Biochemist: The target is a bacterial thioredoxin-dependent peroxiredoxin, with this sequence: MPAKGGSASGGKPKIGQKAPAINLPDQDGKNHKLSDYKGKNVLIYFYPKDDTPGCTKQACDIRDNLPKFKKLNAVVFGISKDSVDKHKKFADKYKLPFTLLSDEDLKVLKSYGVWVKKNMMGREYMGIVRTSFLINKDSKIVKIYNNVKPPLHADQVLSDLNIVL

The starting minibinder is: REPFRRFRSEEERREYFAYFLRRGREYLAEFARLERRLEEGPNEEVEAAFNDTLAAFEQLLEMFLFYFFGR

Backbone model:
């Protein structure tokens, strides 16, 4: 959980709640609505930036385990503020066969509470906290992964999918 | 609890360390360049680039700590 600040309350999603709406274009320009995926488990993972070491490791581990996600009736969306074109280049470079969604307006990032104030060596800046949400077949959040460690992510989610199903 | 390690060989460990050092130097040079640009006056695009570089550097540190310190 992010630390409480003196900020005004904003709807941060909680386990058991209906997942905030998503309607975003993928790397090929095709829009995806989260509501179209009722009946499937959905892994949403938010990451800071295409083609960086942690984000690349996370994406490649998902790619390499994608058959396991499919066997568990799970669809994977990676979401960042990168453009459709940047997502396309990233997916082509690493042969990523799953969907990357572009949130340039920050609307989905804000509605999921992952666009937050960060501090690095005394400098404050806004950024994406690497966070994942596991959403069940009824579009409800069943697990939240805060401050994700990229090399551990795919295995953690797969383990939880085997349990929470 | 034993530290987590993902290296197949000492050679791979050295290659990872060299990679992290090189990328770290690249980020430090970019910080210096952008800071000089900000000394010329306020600039929203330069400020955004600086913040993007901070985010990327934070990720590099997180990966380094994971691979070399098990964090």
């Amino acid at each position: 959980m992010p630390a409480k600040g003196g900020s005004a309350s904003g709807g941060k999603p909680k386990i058991g709640q209906k997942a905030p709406a998503i309607n975003l274009p993928d790397q090929d320009g095709k829009n995806h609505k989260l509501s179209d995926y009722k009946g499937k488990n959905v892994l949403i993972y938010f990451y800071p930036k295409d083609d960086t070491p942690g984000c690349t490791k996370q994406a490649c581990d998902i790619r390499d385990n994608l058959p396991k996600f499919k066997k568990l009736n799970a669809v994977v969306f990676g979401i960042s503020k990168d453009s459709v074109d940047k997502h396309k280049k990233f997916a082509d470079k690493y042969k990523l066969p799953f969907t990357l969604l572009s949130d340039e307006d920050l609307k989905v990032l804000k509605s999921y509470g992952v666009w937050v104030k960060k501090n690095m060596m005394g400098r404050e800046y806004m950024g994406i906290v690497r966070t994942s949400f596991l959403i069940n077949k009824d579009s409800k959040i069943v697990k939240i992964y805060n401050n994700v460690k990229p090399p551990l992510h795919a295995d953690q989610v797969l383990s939880d999918l085997n349990i929470v199903l | 609890r034993e530290p987590f390690r993902r290296f197949r060989s000492e050679e791979e460990r050295r290659e990872y360390f060299a990679y992290f050092l090189r990328r770290g130097r690249e980020y430090l040079a970019e910080f210096a360049r952008l800071e000089r640009r900000l000394e010329e006056g306020p600039n929203e695009e330069v400020e955004a680039a600086f913040n993007d570089t901070l985010a990327a550097f934070e990720q590099l540190l997180e990966m380094f700590l994971f691979y070399f310190f098990g964090r």

Structural biologist: All structures and binding changes here are computed predictions, not laboratory measurements.

Biochemist: What does the binder substitution R71L do?

Structural biologist: It ranks about the same, so the starting design remains the incumbent. Arg71 hydrogen-bonds to target Lys149 through its backbone, which leucine does too. Elsewhere, binder Asn51 loses its hydrogen bond to target Arg123.

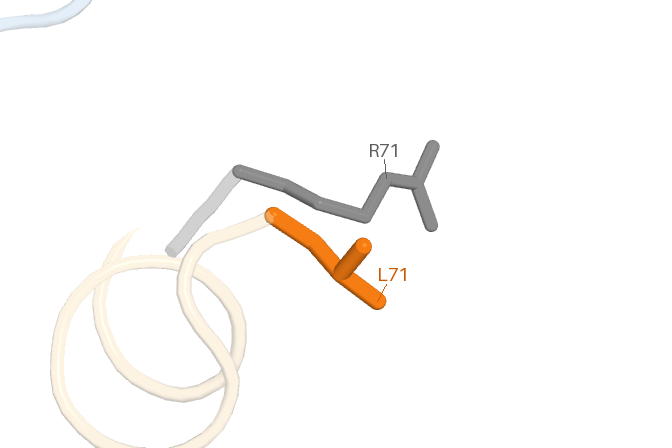
R71L, with the old side chain gray and the new one orange; target residues, blue in close-ups, are too distant to appear here. Throughout, dashed lines are the polar contacts of just the one model drawn; the text goes by what most predictions agree on, which may be fewer bonds.

Biochemist: What about G24S/Q59D?

Structural biologist: Predicted affinity is far higher, and this becomes the incumbent. Gln59, on the binder's second helix, hydrogen-bonds to target Thr52 and Arg130. Aspartate keeps the Thr52 bond, forms a salt bridge with Arg130 and adds a hydrogen bond to the target's Gly54 backbone. A short, charged acceptor plausibly suits this site. Position 24, on the first helix, has no lasting target contact, though the trial doesn't separate the substitutions.

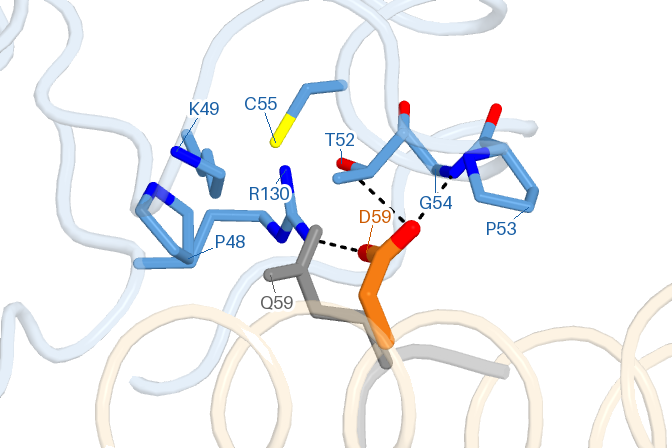
Q59D with target Thr52, Pro53, Gly54 and Arg130.

Biochemist: How does E47Y/L54I/F66K/R71W fare?

Structural biologist: It ranks far worse and is dropped. In the incumbent, Leu54 rests against target Met120, Arg123 and Tyr125, and Phe66 against target Lys149, Pro151 and Leu152. Changing the branching of one and putting a charge at the other could spoil both patches, but the variant cannot be placed reliably, so that is conjecture.

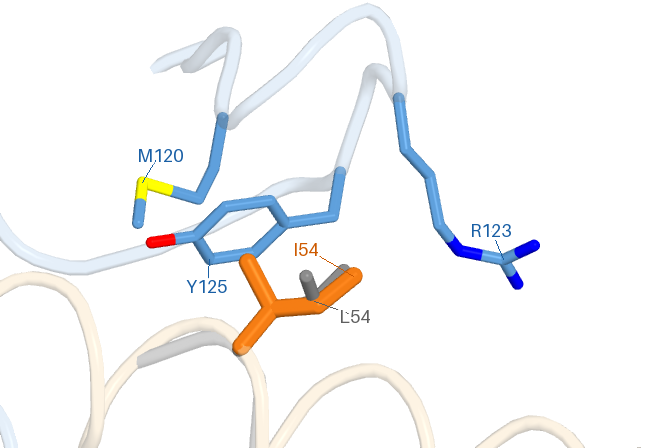
L54I, laid onto the incumbent's pose, with target Met120, Arg123 and Tyr125.

Biochemist: And E39R/A55T/E58D/L65M?

Structural biologist: That set is predicted to stabilize the complex and is carried forward. Whereas Ala55 touches target Tyr125, the larger threonine meets target Pro48 and Lys49. Asp58 preserves glutamate's interactions with target Lys118, Met120 and Tyr125. Positions 39 and 65 stay off the interface. Threonine's packing may help, but nothing isolates it, and the gain comes despite binder Arg1 approaching the like charge of target Lys68.

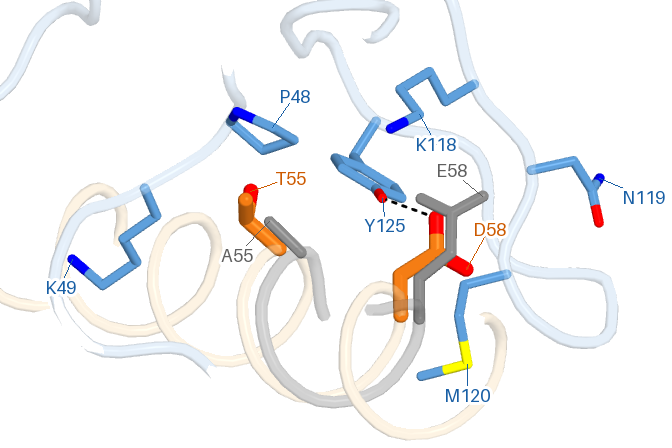
E58D and A55T with target Pro48, Lys49, Lys118, Met120 and Tyr125.

Biochemist: What happens with E10P/R25A/E62Q?

Structural biologist: Predicted affinity is essentially unchanged, and the incumbent stays. Positions 10 and 25 don't engage the target. Glu62 only grazes target Lys118 and Arg130, and glutamine gives that up. Binder Asp58 also loses its salt bridge to Lys118 and its hydrogen bond to target Tyr125, suggesting these links are dispensable.

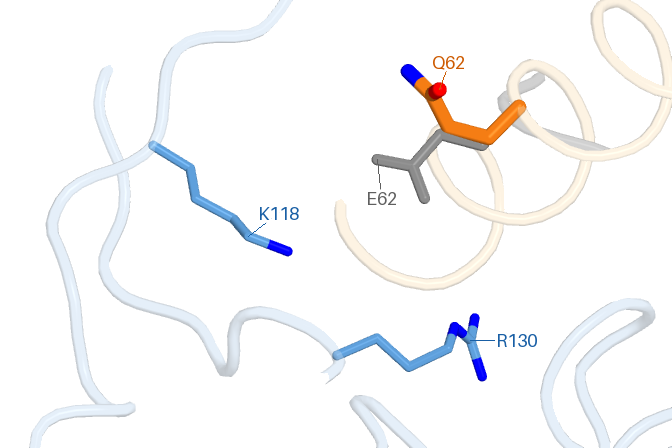
E62Q with target Lys118 and Arg130.

Biochemist: What does F50L do alone?

Structural biologist: It is superior by the score and joins the incumbent. Both side chains lie against target Arg123, while neighbouring binder Asn51 gains a hydrogen bond to the backbone of target Met126. Perhaps the smaller leucine lets this part of the second helix settle more comfortably.

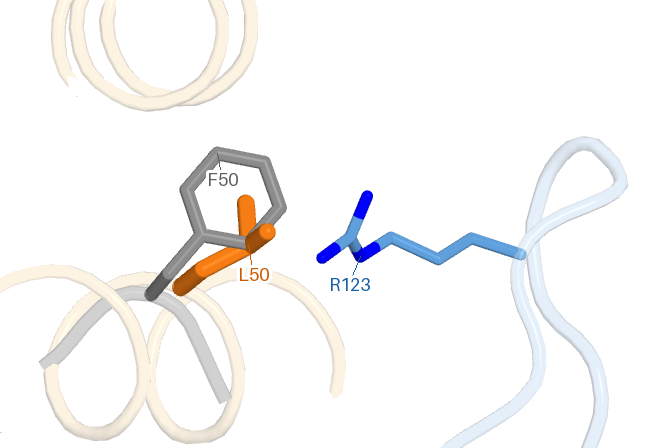
F50L beside target Arg123.

Biochemist: How about D59F/Y67W/R71K?

Structural biologist: Predicted affinity is far lower, so none is kept. The variant's binding position is too uncertain to read contacts from. Phenylalanine cannot reproduce Asp59's polar bonds to target Thr52, Gly54 and Arg130, which is a likely cause. Enlarging Tyr67, which leans on target Pro151, could also contribute.

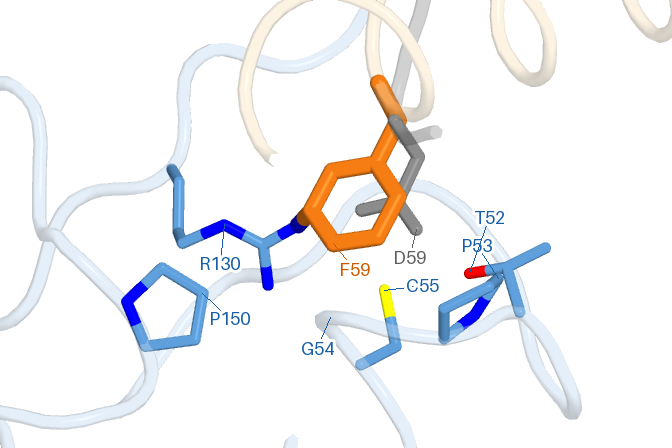
D59F with target Thr52, Pro53, Gly54 and Arg130.

Biochemist: What comes of R1E/L60V/L61R/F66H?

Structural biologist: It is predicted to destabilize the complex greatly and is discarded. Glu1 removes the repulsion with target Lys68, and Val60 contacts target Pro53. However, Arg61 brings a charge against hydrophobic target Met120, and His66 loses phenylalanine's contact with target Leu152. The binder also shifts, and its Asn51 loses the bond to target Met126. Poorer hydrophobic matching is plausible, but no single substitution can be blamed.

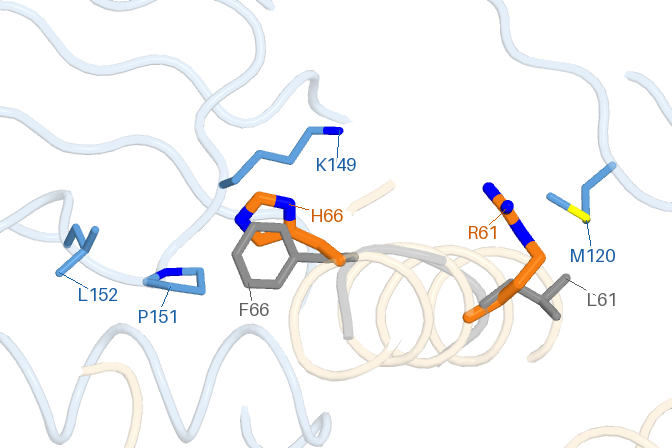
F66H and L61R with target Met120, Lys149, Pro151 and Leu152.

Biochemist: And F7P/E10P/R25A?

Structural biologist: This ranks better and becomes the incumbent. None of these positions holds a target contact, but the binder's N-terminal loop changes partners. Its Glu2 forms a salt bridge with target Arg63, its Pro3 meets target Thr56 and Lys57, and its Phe4 leaves target Pro151 and Leu152. Proline restricts the backbone, so Pro7 may redirect the loop, although it isn't tested alone.

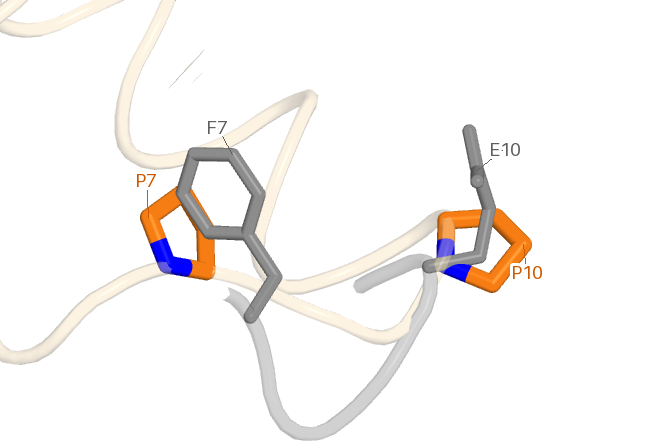
F7P and E10P, with no target residue near enough to draw.

Biochemist: What is the result of E35R/L50F?

Structural biologist: It is inferior by the score, so the incumbent stands. Glu35, on the binder's first helix, forms a salt bridge with target Arg123, which arginine cannot do. Phe50 reaches Arg123, which Leu50 no longer steadily touches, but that apparently doesn't compensate.

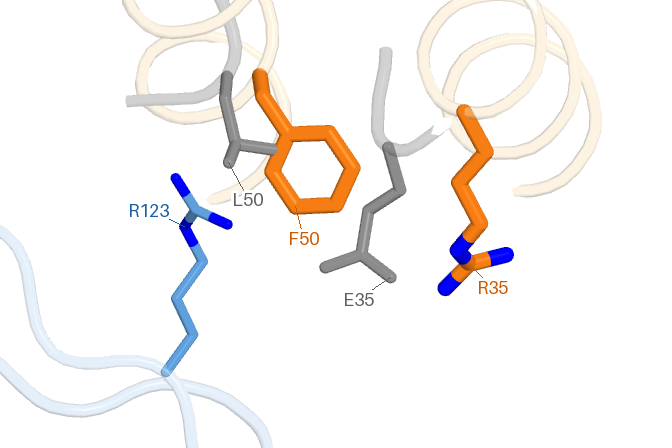
L50F and E35R with target Arg123.

Biochemist: How does E35D/L54W/A56H/R71W compare?

Structural biologist: It ranks far worse and is set aside. Trp54 adds contact with target Met121, and His56 presses against target Lys49 and Thr52. Yet the shorter Asp35 misses target Arg123, Trp71 loses the backbone bond to target Lys149, and binder Asp58 loses its bridge to target Lys118. The bulky rings may disturb the fit even as they add contacts.

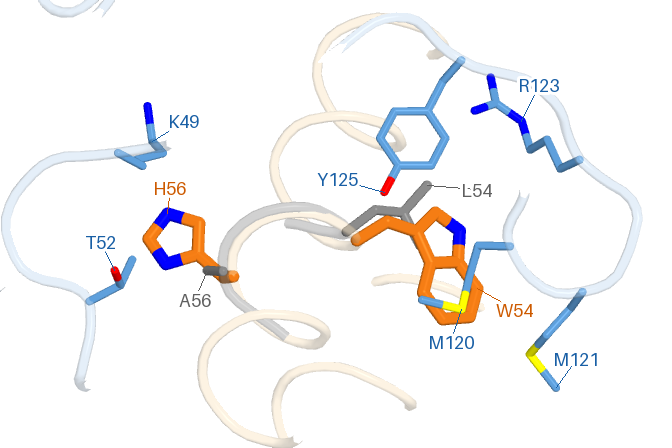
L54W and A56H with target Lys49, Thr52, Met120, Met121 and Tyr125.

Biochemist: What about A49E/L50F?

Structural biologist: The ranking is about level, and neither is adopted. Position 49 stays clear of the target. Phe50 touches target Arg123 and binder Asn51 meets target Tyr125, while binder Glu35 loses its bridge to Arg123. The gains and the loss may cancel, with Phe50 and Glu35 possibly competing for that arginine.

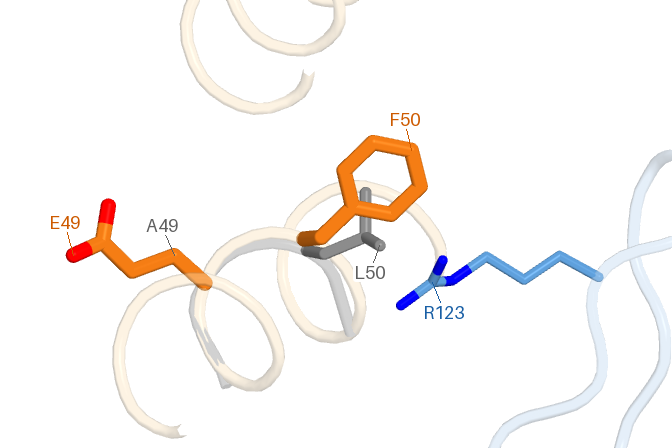
L50F and A49E with target Arg123.

Biochemist: And E62Q by itself?

Structural biologist: Predicted affinity hardly moves, so glutamate stays. In this incumbent Glu62 forms a salt bridge with target Arg130. Glutamine loses it, and binder Asp58's bridge to target Lys118 goes too. Such ion pairs may yield little once the cost of shedding water is paid.

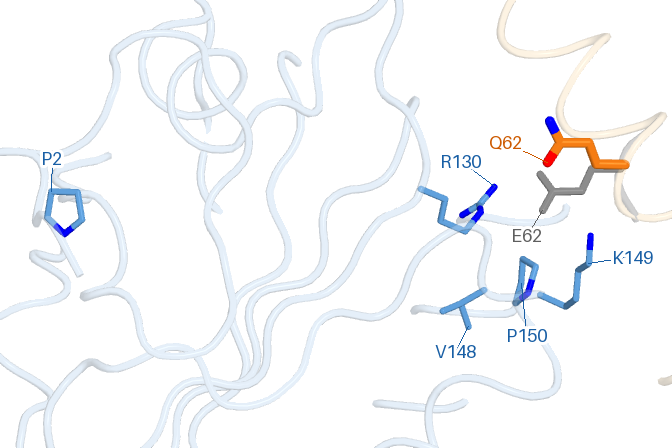
E62Q with target Arg130, Val148, Lys149 and Pro150.

Biochemist: What does F31L/E35R/L50F do?

Structural biologist: It is predicted to destabilize the complex and isn't retained. All three positions surround target Arg123. Leu31 loses phenylalanine's contact with it, Arg35 turns a salt bridge into a close pair of positive charges, and Phe50 gains contact. Charge reversal is a reasonable suspect, but both trials containing E35R also contain L50F.

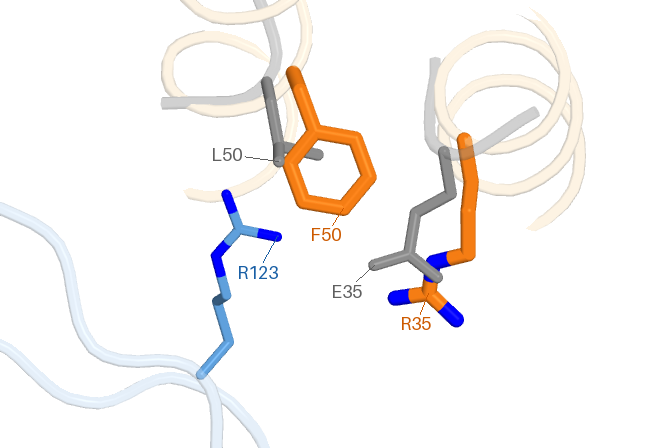
L50F and E35R around target Arg123.

Biochemist: How does D58L fare?

Structural biologist: It is comparable by the score, leaving the incumbent in place. Leucine keeps the contact with target Met120 but cannot pair with target Lys118. Binder Thr55 and Glu62 also lose contacts, while binder Asn51 and Ala56 gain some. A charge at position 58 appears optional.

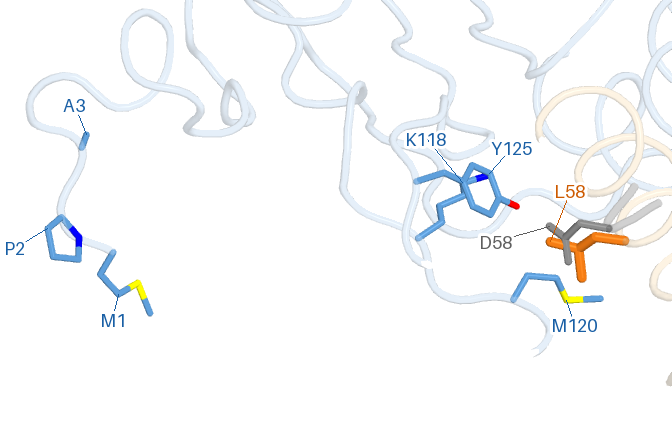
D58L with target Lys118, Met120 and Tyr125.

Biochemist: What about D59E/M65F?

Structural biologist: Predicted affinity is far lower, and the pair is rejected. Glu59 still bonds to target Thr52, Gly54 and Arg130, and even adds the backbone of target Cys55. However, it no longer nestles against target Pro53 and Gly54, and binder Pro3 leaves target Thr56, Lys57 and Cys60. The extra methylene may upset a close fit. Position 65 remains out of contact, though an indirect effect is possible.

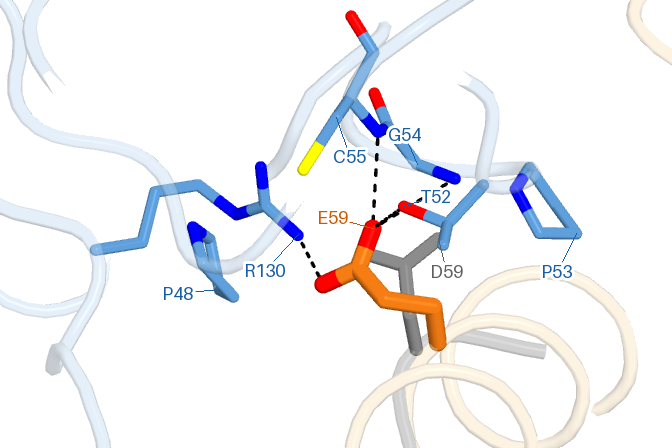
D59E with target Thr52, Pro53, Gly54, Cys55 and Arg130.

Biochemist: And L50F/E62Q?

Structural biologist: It ranks worse, so the incumbent holds. Phe50 gains contact with target Arg123, while Gln62 gives up the salt bridge to target Arg130. Since E62Q alone is neutral, the cost probably comes from phenylalanine or the combination. The contacts don't settle which.

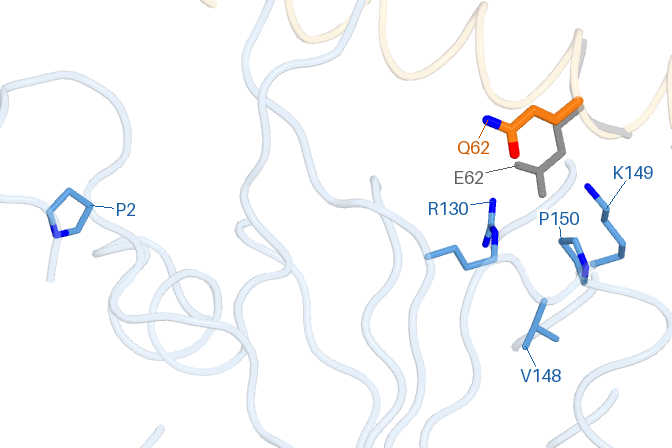
E62Q near target Arg130, Val148, Lys149 and Pro150.

Biochemist: Which design is best overall?

Structural biologist: The incumbent, carrying F7P/E10P/G24S/R25A/E39R/F50L/A55T/E58D/Q59D/L65M. It ranks far better than the start, and its interface is confidently predicted. Its sequence is: REPFRRPRSPEERREYFAYFLRRSAEYLAEFARLERRLREGPNEEVEAALNDTLTAFDDLLEMFMFYFFGR

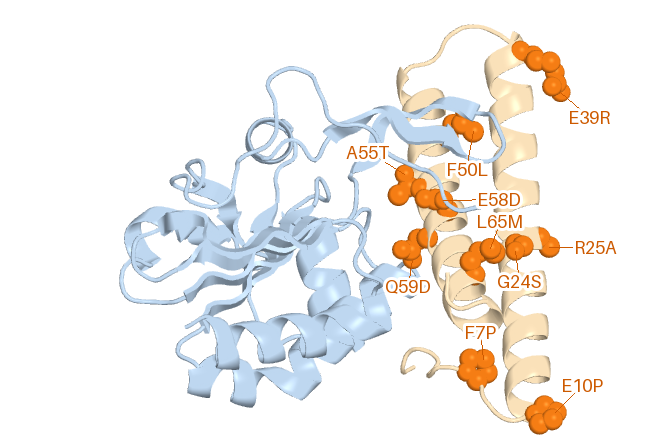
The final complex, with the target pale blue, the binder pale orange and side chains that differ from the start as orange spheres.

Biochemist: What does this target want from a binder?

Structural biologist: The predictions favor a short acid, Asp59, against target Thr52, Pro53, Gly54 and Arg130, with hydrophobic residues flanking it along the second helix. On one side, binder Leu54 and Phe57 cover the target's Met120 patch. On the other, binder Leu60 and Met63 meet target Pro53, and binder Phe66 and Tyr67 meet target Pro151.

Around that core, the favored design offers Phe31 and Glu35 to target Arg123, with leucine generally preferred to phenylalanine at binder position 50. Binder Asp52 pairs with target Lys49 and Lys81, binder Thr55 rests on target Pro48, and the binder's Glu2 and Pro3 engage the target helix bearing Thr56 and Arg63. The charges at binder positions 58, 62 and 71 look negotiable.

The predictions disfavor variants with a longer or aromatic residue at 59, a positive charge at 35, 61 or 66, or large rings at 54 and 56, although each of those warnings comes from substitutions made in combination.